# Nanobody designs against a Sulfurimonas PAS domain S-box protein

Target, a PAS domain S-box protein from Sulfurimonas: MEHDNHFEFSANSSKDGIWSYDILKQEFNLSKEWKKRLGFAQDEKLGYFDYLGLIPDENRFDHHNAMHDVLENHSGELEYVHFTIQYPLITKSGEELEIEDIGNIFFNDDKKPVKIAGFHRDITNR

Starting nanobody, numbered sequentially along the chain: DVQLVESGGGLVQPGGSLRLSCAASGDIRRINETGWYRQAPGKQRELVATINYKGRTNYADSVKGRFTISRDNAKNTVYLQMNSLRPEDTAVYYCNAKVLIGPGLSEDYWGQGTLVTVSS

The two are predicted to dock like this:
């Protein structure tokens, strides 16, 4: 829970969208306020691919491939690795956003990734 | 799920040509990369060619200049044009797709294979 406290502490006072992905359970979690901003119902079960559906086709796999490269280049000595990725996103209502996605990928004792946690920051007006 | 169906294999003489097709269906928007692999009797399956979602291609050295991979997005079909075929190209050719299953995570999906025989 120590790693969750870092993101929880960092994101609780901002408009950022806290997200996580449990790799073993294949569970995607997105904060309720951010889910509403993107156009999903608050009680809607949201999968990772529902989120990816908001990223334009030409950029969808750039996001994925950047995450993959982080995973492939992990030395195996660290308990986590940091990532920062930027991509466009179109909300369900058609609003165009630029997202900065910042977080960590966490590894278990066998050096396998088990969790991803981070936040989405709207940087459209920067 | 993603489903891949290969076609176009057959018997051809050395120096001849064949075009293989790989038709994809199902959840195809999750496909990051499609490729062709081949396996000759008694050998390991080896990469032949790939094409990613942006159209970037990659080829094994043994087929460069002879084989061309291409994609028709309207038909959700990837092709392998094989020219100047040699007996050593004889193999079962498999279509592969790398399909997203999570952030930075992919899974391989395979077709059933199509036999190419290059013999006089």
């Amino acid at each position: 829970m120590e790693h969750d406290n870092h993101f929880e502490f960092s994101a609780n006072s901002s408009k950022d969208g806290i997200w996580s992905y449990d790799i073993l359970k294949q569970e995607f979690n997105l904060s309720k306020e951010w889910k509403k901003r993107l156009g999903f119902a608050q009680d809607e079960k949201l999968g990772y691919f529902d989120y990816l559906g908001l990223i334009p086709d030409e950029n969808r796999f750039d996001h994925h491939n950047a995450m993959h490269d982080v995973l492939e280049n992990h030395s195996g000595e660290l308990e986590y690795v940091h990532f920062t990725i930027q991509y466009p996103l179109i909300t369900k209502s058609g609003e165009e956003l630029e997202i900065e996605d910042i977080g960590n990928i966490f590894f278990n004792d066998d050096k396998k990734p088990v969790k991803i946690a981070g936040f989405h920051r709207d940087i459209t007006n920067r | 799920d993603v489903q891949l169906v290969e076609s176009g294999g057959g018997l051809v003489q050395p120096g001849g040509s064949l075009r293989l097709s790989c038709a994809a269906s199902g959840d195809i928007r999750r496909i990051n990369e499609t490729g062709w692999y081949r396996q000759a009797p008694g050998k390991q399956r080896e990469l032949v060619a790939t094409i990613n979602y942006k159209g970037r291609t990659n080829y094994a050295d043994s087929v460069k200049g002879r084989f061309t991979i291409s994609r028709d997005n309207a038909k959700n079909t990837v092709y392998l044009q094989m020219n100047s075929l040699r007996p050593e190209d004889t193999a079962v050719y498999y279509c592969n797709a790398k399909v997203l299953i999570g952030p930075g995570l992919s899974e391989d999906y395979w077709g059933q294979g199509t036999l190419v025989t290059v013999s006089s």

All structures and binding outcomes here are computed predictions, not experimental measurements.

## 1. Binder positions 53 and 103

Computationally, the binder carrying phenylalanine in place of Tyr53 and arginine in place of Pro103 binds far less favorably than the starting design. Originally, Tyr53 in CDR2 hydrogen-bonds to target Asp62, and Pro103 in CDR3 sits against target Tyr21, Tyr48 and Ile116. The new design cannot be placed reliably, so its contacts offer no explanation.

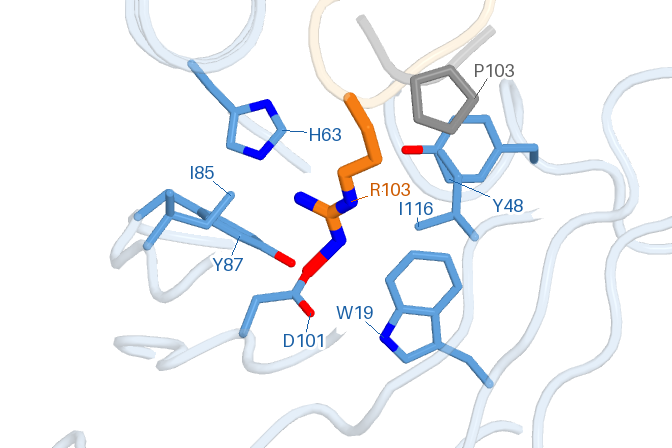
Arginine in place of Pro103 near target Trp19, Tyr48 and Ile116, with the old side chain gray, the new one orange and target residues blue. The close-ups each come from a single predicted structure, whose polar contacts are dashed; the description keeps to bonds found in a majority of the models.

## 2. Binder position 32

According to the prediction, tyrosine in place of Asn32 makes the binder about as good at holding the target as before. This CDR1 position still touches target Phe61, but trades a hydrogen bond to target Asn65 for packing and a hydrogen bond with His64. Gain and loss may cancel, and Asn32 stays.

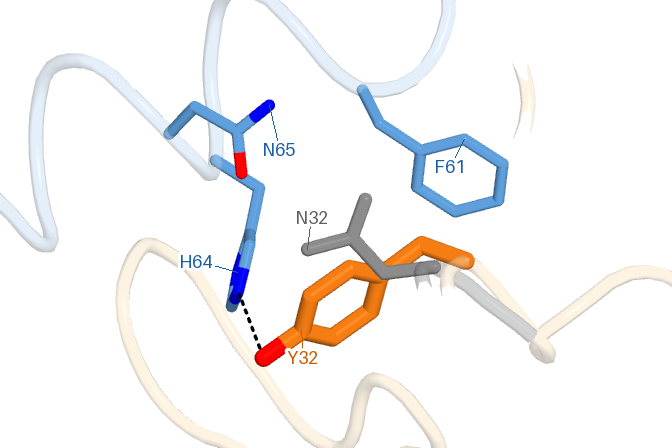
Tyrosine in place of Asn32, with target Phe61, His64 and Asn65.

## 3. Binder positions 30, 100 and 103

Asparagine in place of Arg30, tryptophan in place of Leu100 and serine in place of Pro103 are predicted to render the binder far less potent at binding than the starting design. All three original side chains rest on target aromatics, including Phe49 and Tyr48. No trustworthy pose emerges to show which substitution matters.

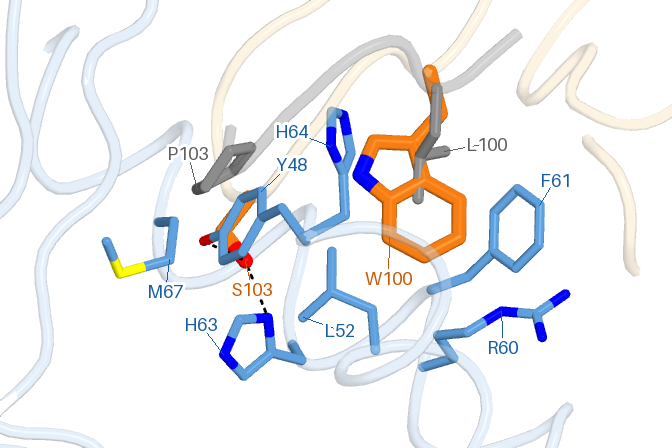
Serine in place of Pro103 and tryptophan in place of Leu100, with target Tyr48, Phe61 and His64.

## 4. Binder positions 30, 100 and 101

Combining lysine in place of Arg30, methionine in place of Leu100 and serine in place of Ile101 improves predicted binding, giving the best design so far.

Lys30 preserves the CDR1 contact with target Phe49. In CDR3, Met100 retains target Phe49, Phe61 and His64 and also reaches Leu52, perhaps because an unbranched chain fits this hydrophobic patch better. Binder Leu105 picks up target Leu71, although backbone hydrogen bonds from binder positions 101 and 104, to target Tyr21 and His64 respectively, drop out. No one substitution can be credited.

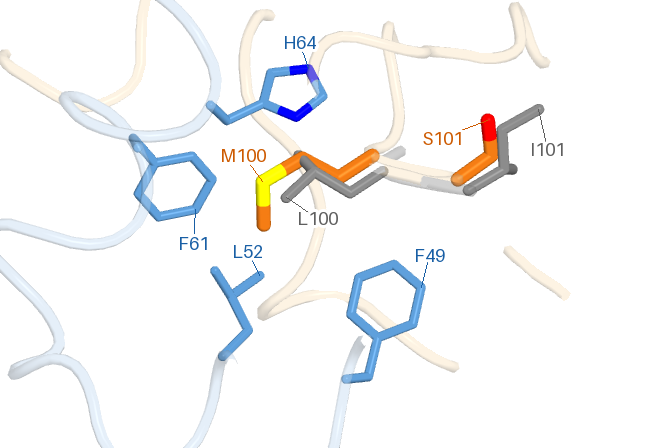
Methionine in place of Leu100 and serine in place of Ile101, with target Phe49, Leu52, Phe61 and His64.

## 5. Binder positions 28 and 106

With valine in place of Ile28 and aspartate in place of Ser106, the modelled binder holds the target more tightly, and both substitutions are carried forward.

Position 28 in CDR1 makes no lasting target contact either way. Asp106 in CDR3 keeps serine's hydrogen bond to target His64, and binder Gly104 regains its backbone bond to that residue. A carboxylate may be a better partner for histidine, but an indirect effect of Val28 is also possible.

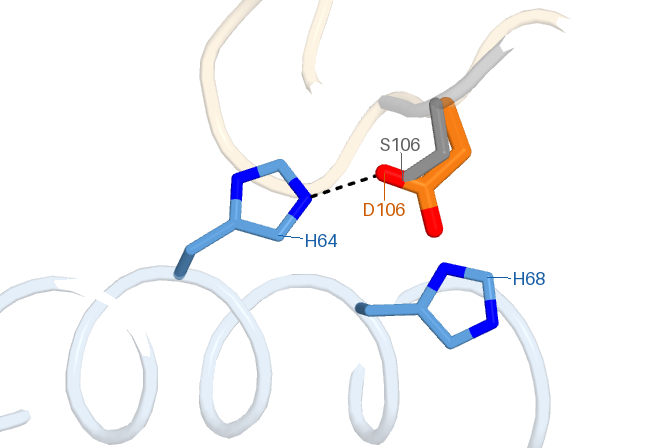
Aspartate in place of Ser106, with target His64 and His68.

## 6. Binder positions 31, 53 and 103

Computationally, the binder carrying threonine in place of Ile31, isoleucine in place of Tyr53 and lysine in place of Pro103 compares very unfavorably with the best design so far.

Position 31 loses a faint contact with target Phe61, and Ile53 lacks tyrosine's hydrogen bond to target Asp62. Lys103 forms a salt bridge with target Asp101, but binder Gly102 and Gly104 lose their backbone bonds to target His64. Binder Ser101 also loses the backbone bond to target Tyr21 that it makes in design 5. Proline's rigidity may help align these bonds.

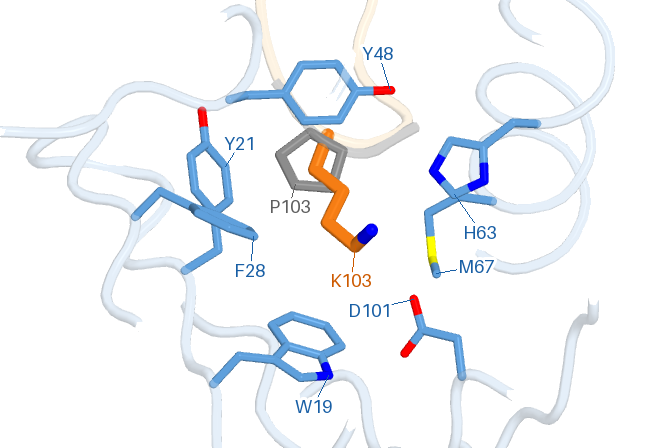
Lysine in place of Pro103, with target Trp19, Tyr21, Tyr48 and Asp101.

## 7. Binder positions 53 and 105

According to the prediction, arginine in place of Tyr53 and phenylalanine in place of Leu105 make the binder worse at holding the target. Arg53 still lies against target Phe61 but lacks the hydrogen bond to Asp62, despite its opposite charge. Phe105 adds target Pro113 to leucine's contacts with Ile23 and Leu71. The lost bond, the bulkier ring or both may be responsible.

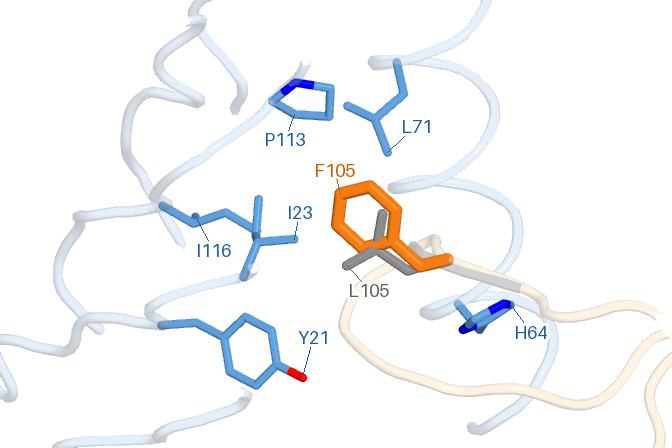
Phenylalanine in place of Leu105, with target Ile23, Leu71 and Pro113.

## 8. Binder positions 53 and 102

Proline in place of Tyr53 and leucine in place of Gly102 are expected to leave binding much weaker than in the best design so far. Pro53 gives up the hydrogen bond to target Asp62. Leu102 meets target Tyr21 and Gln26, but the backbone bonds from binder positions 101 and 102 disappear, suggesting that a side chain here displaces the loop.

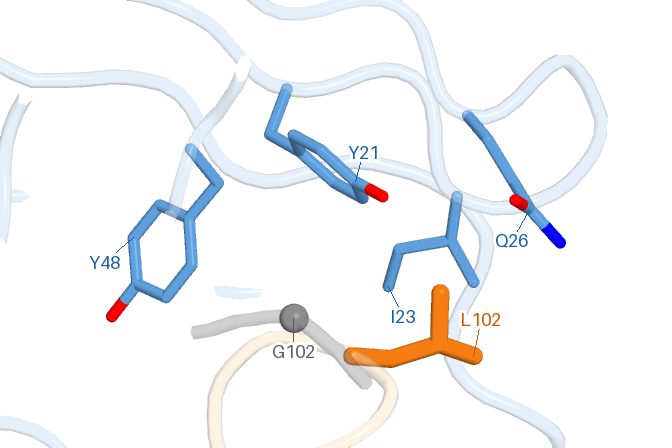
Leucine in place of Gly102, with target Tyr21 and Gln26.

## 9. Binder positions 32, 101 and 106

Combining tyrosine in place of Asn32, proline in place of Ser101 and asparagine in place of Asp106 greatly weakens predicted binding. Position 32 leaves target Phe61 and Asn65 for Phe49. Pro101 and Asn106 keep their positions' hydrogen bonds, but binder Gly102 loses its bond to target His64. Tyr32 alone is roughly neutral in design 2, so the CDR3 substitutions or the combination may be the cause.

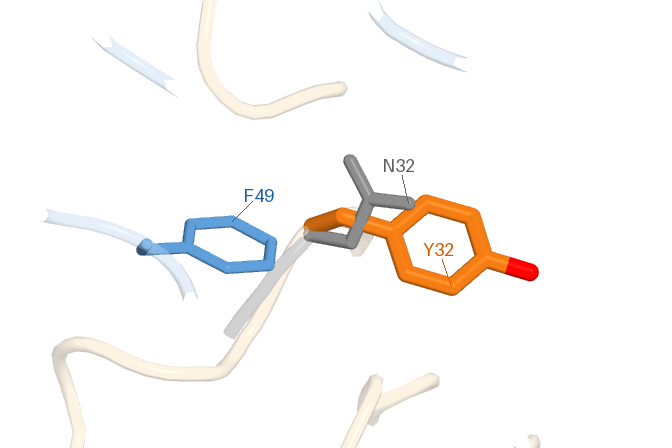
Tyrosine in place of Asn32 near target Phe49, with the old binder laid onto the new pose.

## 10. Binder position 54

With arginine in place of Lys54, the binder is predicted to bind more tightly and becomes the best design so far. Both residues form a salt bridge from CDR2 to target Asp62, so the contacts alone do not explain the gain. Arginine's flat guanidinium group may meet the carboxylate with better geometry.

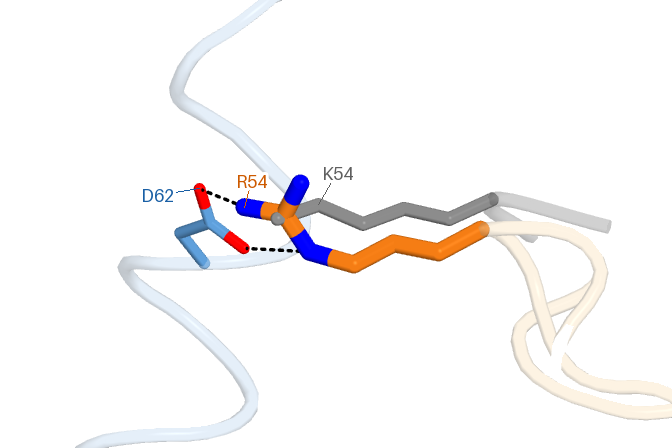
Arginine in place of Lys54, with target Asp62.

## 11. Binder position 105

Computationally, the binder carrying proline in place of Leu105 binds far less favorably than the best design so far. Leucine covers target Ile23 and Leu71, whereas proline only grazes His68. Binder Gly104 loses its bond to target His64, and binder Met100 trades target Leu52 for Arg60. Proline probably both removes hydrophobic packing and distorts CDR3.

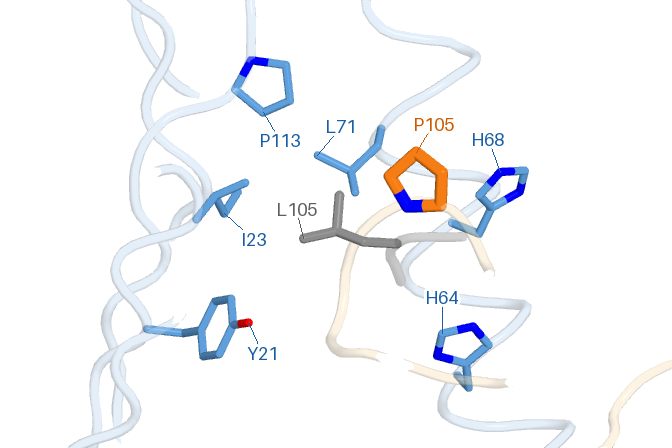
Proline in place of Leu105, with target Ile23, His68 and Leu71.

## 12. Binder positions 101, 103 and 104

According to the prediction, phenylalanine in place of Ser101, methionine in place of Pro103 and leucine in place of Gly104 make the binder worse at holding the target.

The larger side chains find new partners: target Gln26 for Phe101, target Phe28 and His63 for Met103, and target His68 and Leu71 for Leu104, among others. However, binder positions 101 and 102 lose their backbone bonds, Met100 loses target Leu52, and Leu105 loses target Leu71. The added packing appears to come at the expense of the existing fit.

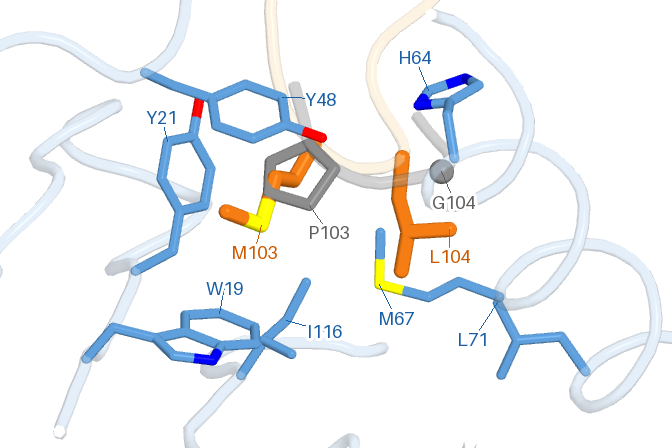
Methionine in place of Pro103 and leucine in place of Gly104, with target Trp19, Tyr48, Met67 and Leu71.

## 13. Binder positions 32 and 102

Phenylalanine in place of Asn32 and isoleucine in place of Gly102 are predicted to render the binder far less potent at binding. Phe32 lies against target Phe61 and His64 but cannot supply asparagine's hydrogen bond to Asn65. Ile102 contacts target Tyr21 and Ile23, while binder positions 102 and 104 lose their backbone bonds to target His64, possibly through crowding.

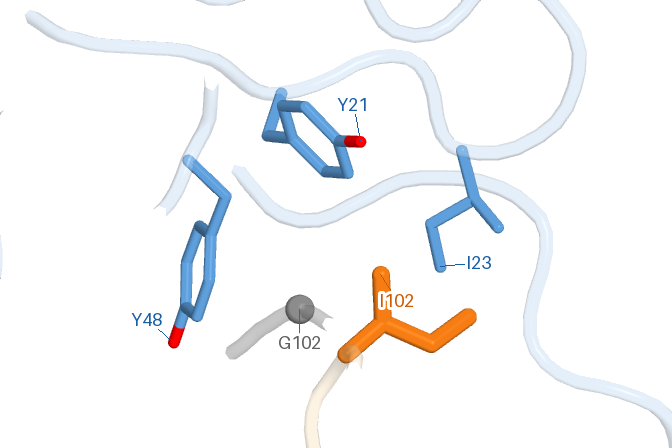
Isoleucine in place of Gly102, with target Tyr21, Ile23 and Tyr48.

## 14. Binder position 56

Lysine in place of Arg56 has essentially no effect on predicted binding. Neither residue makes steady target contact from this CDR2 position, and the charge is conserved, which likely explains the result. Arg56 stays.

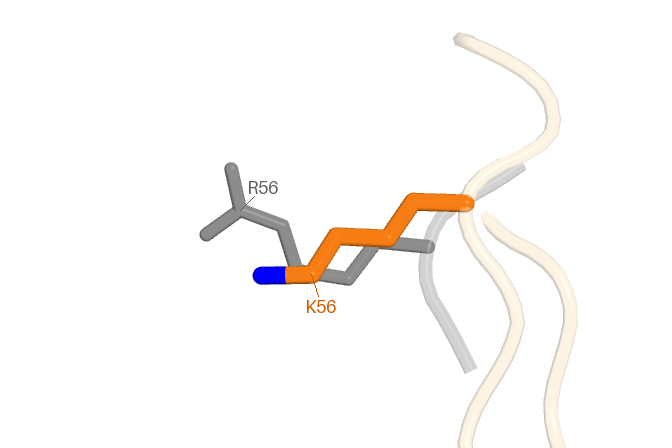
Lysine in place of Arg56, with no target residue close enough to draw.

## 15. Binder positions 54 and 102

With serine in place of Arg54 and phenylalanine in place of Gly102, the modelled binder holds the target much more loosely. Ser54 forfeits the salt bridge to target Asp62 and only brushes Glu58. Phe102 keeps the backbone bond to target His64 and settles against Tyr21, Ile23 and Gln26, but binder Leu105 loses target Ile23. Either the missing charge or the intruding ring could contribute.

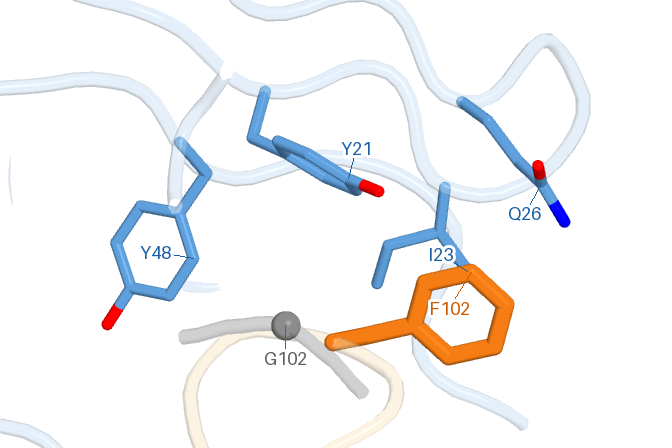
Phenylalanine in place of Gly102, with target Tyr21, Ile23 and Gln26.

## 16. Binder positions 29 and 105

Computationally, the binder carrying lysine in place of Arg29 and tyrosine in place of Leu105 binds less favorably than the best design so far. Arg29 in CDR1 forms a salt bridge with target Asp57, though near the like-charged target Arg60; Lys29 merely skims target Phe61. Tyr105 keeps leucine's partners and adds target Pro113 and a backbone bond to target His64. The lost salt bridge may outweigh these gains, or the ring may itself fit poorly.

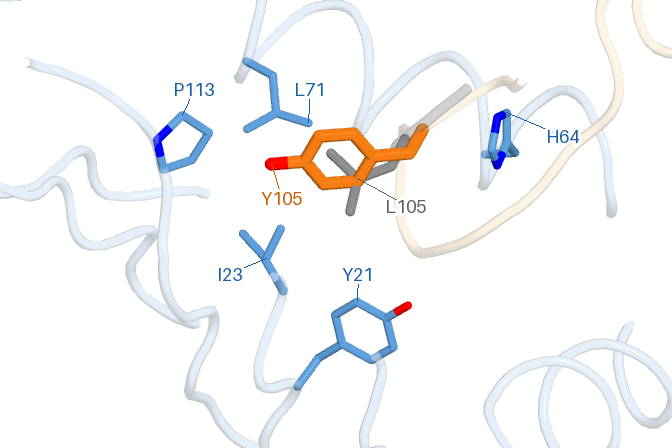
Tyrosine in place of Leu105, with target Ile23, His64, Leu71 and Pro113.

## The best design overall

Design 10 is the best overall, with far better predicted binding than the start: DVQLVESGGGLVQPGGSLRLSCAASGDVRKINETGWYRQAPGKQRELVATINYRGRTNYADSVKGRFTISRDNAKNTVYLQMNSLRPEDTAVYYCNAKVMSGPGLDEDYWGQGTLVTVSS

It carries Lys30, Met100 and Ser101 from design 4, Val28 and Asp106 from design 5, and its own Arg54.

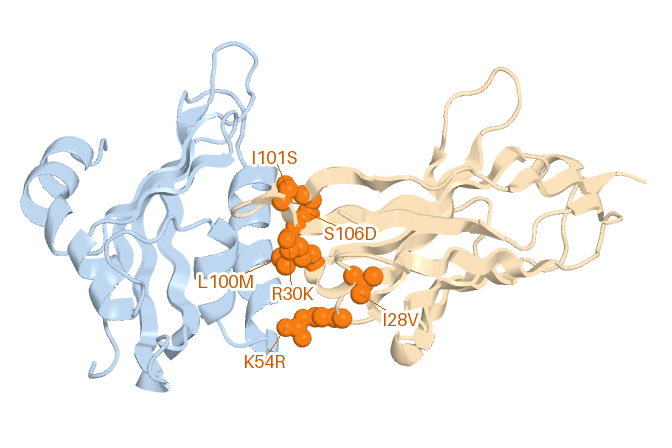
The whole final complex, with the target pale blue, the binder pale orange and side chains that differ from the start as orange spheres.

## What this target wants from a binder

The predictions favor a CDR3 that combines hydrophobic packing with backbone hydrogen bonds. Flexible Met100 covers target Phe49, Leu52, Phe61 and His64; compact Pro103 sits among target Trp19, Tyr21, Tyr48 and Ile116; and aliphatic Leu105 covers target Ile23 and Leu71. The small residues between them bond through the backbone, Ser101 to target Tyr21 and Gly102 and Gly104 to target His64, which also pairs with binder Asp106.

In CDR1 and CDR2, the favored design offers arginines at 29 and 54 to target Asp57 and Asp62, and rests Lys30 on target Phe49. Binder Asn32 and Tyr53 both touch target Phe61 while hydrogen-bonding to target Asn65 and Asp62, respectively. Only Arg54 is an improvement isolated by a single substitution.

The predictions most directly disfavor proline at binder position 105. They also argue against bulk at 102, aromatic rings at 105 and replacing Pro103 or Tyr53, though these appear only alongside other substitutions. Extra packing that costs existing hydrogen bonds or salt bridges is generally not favored.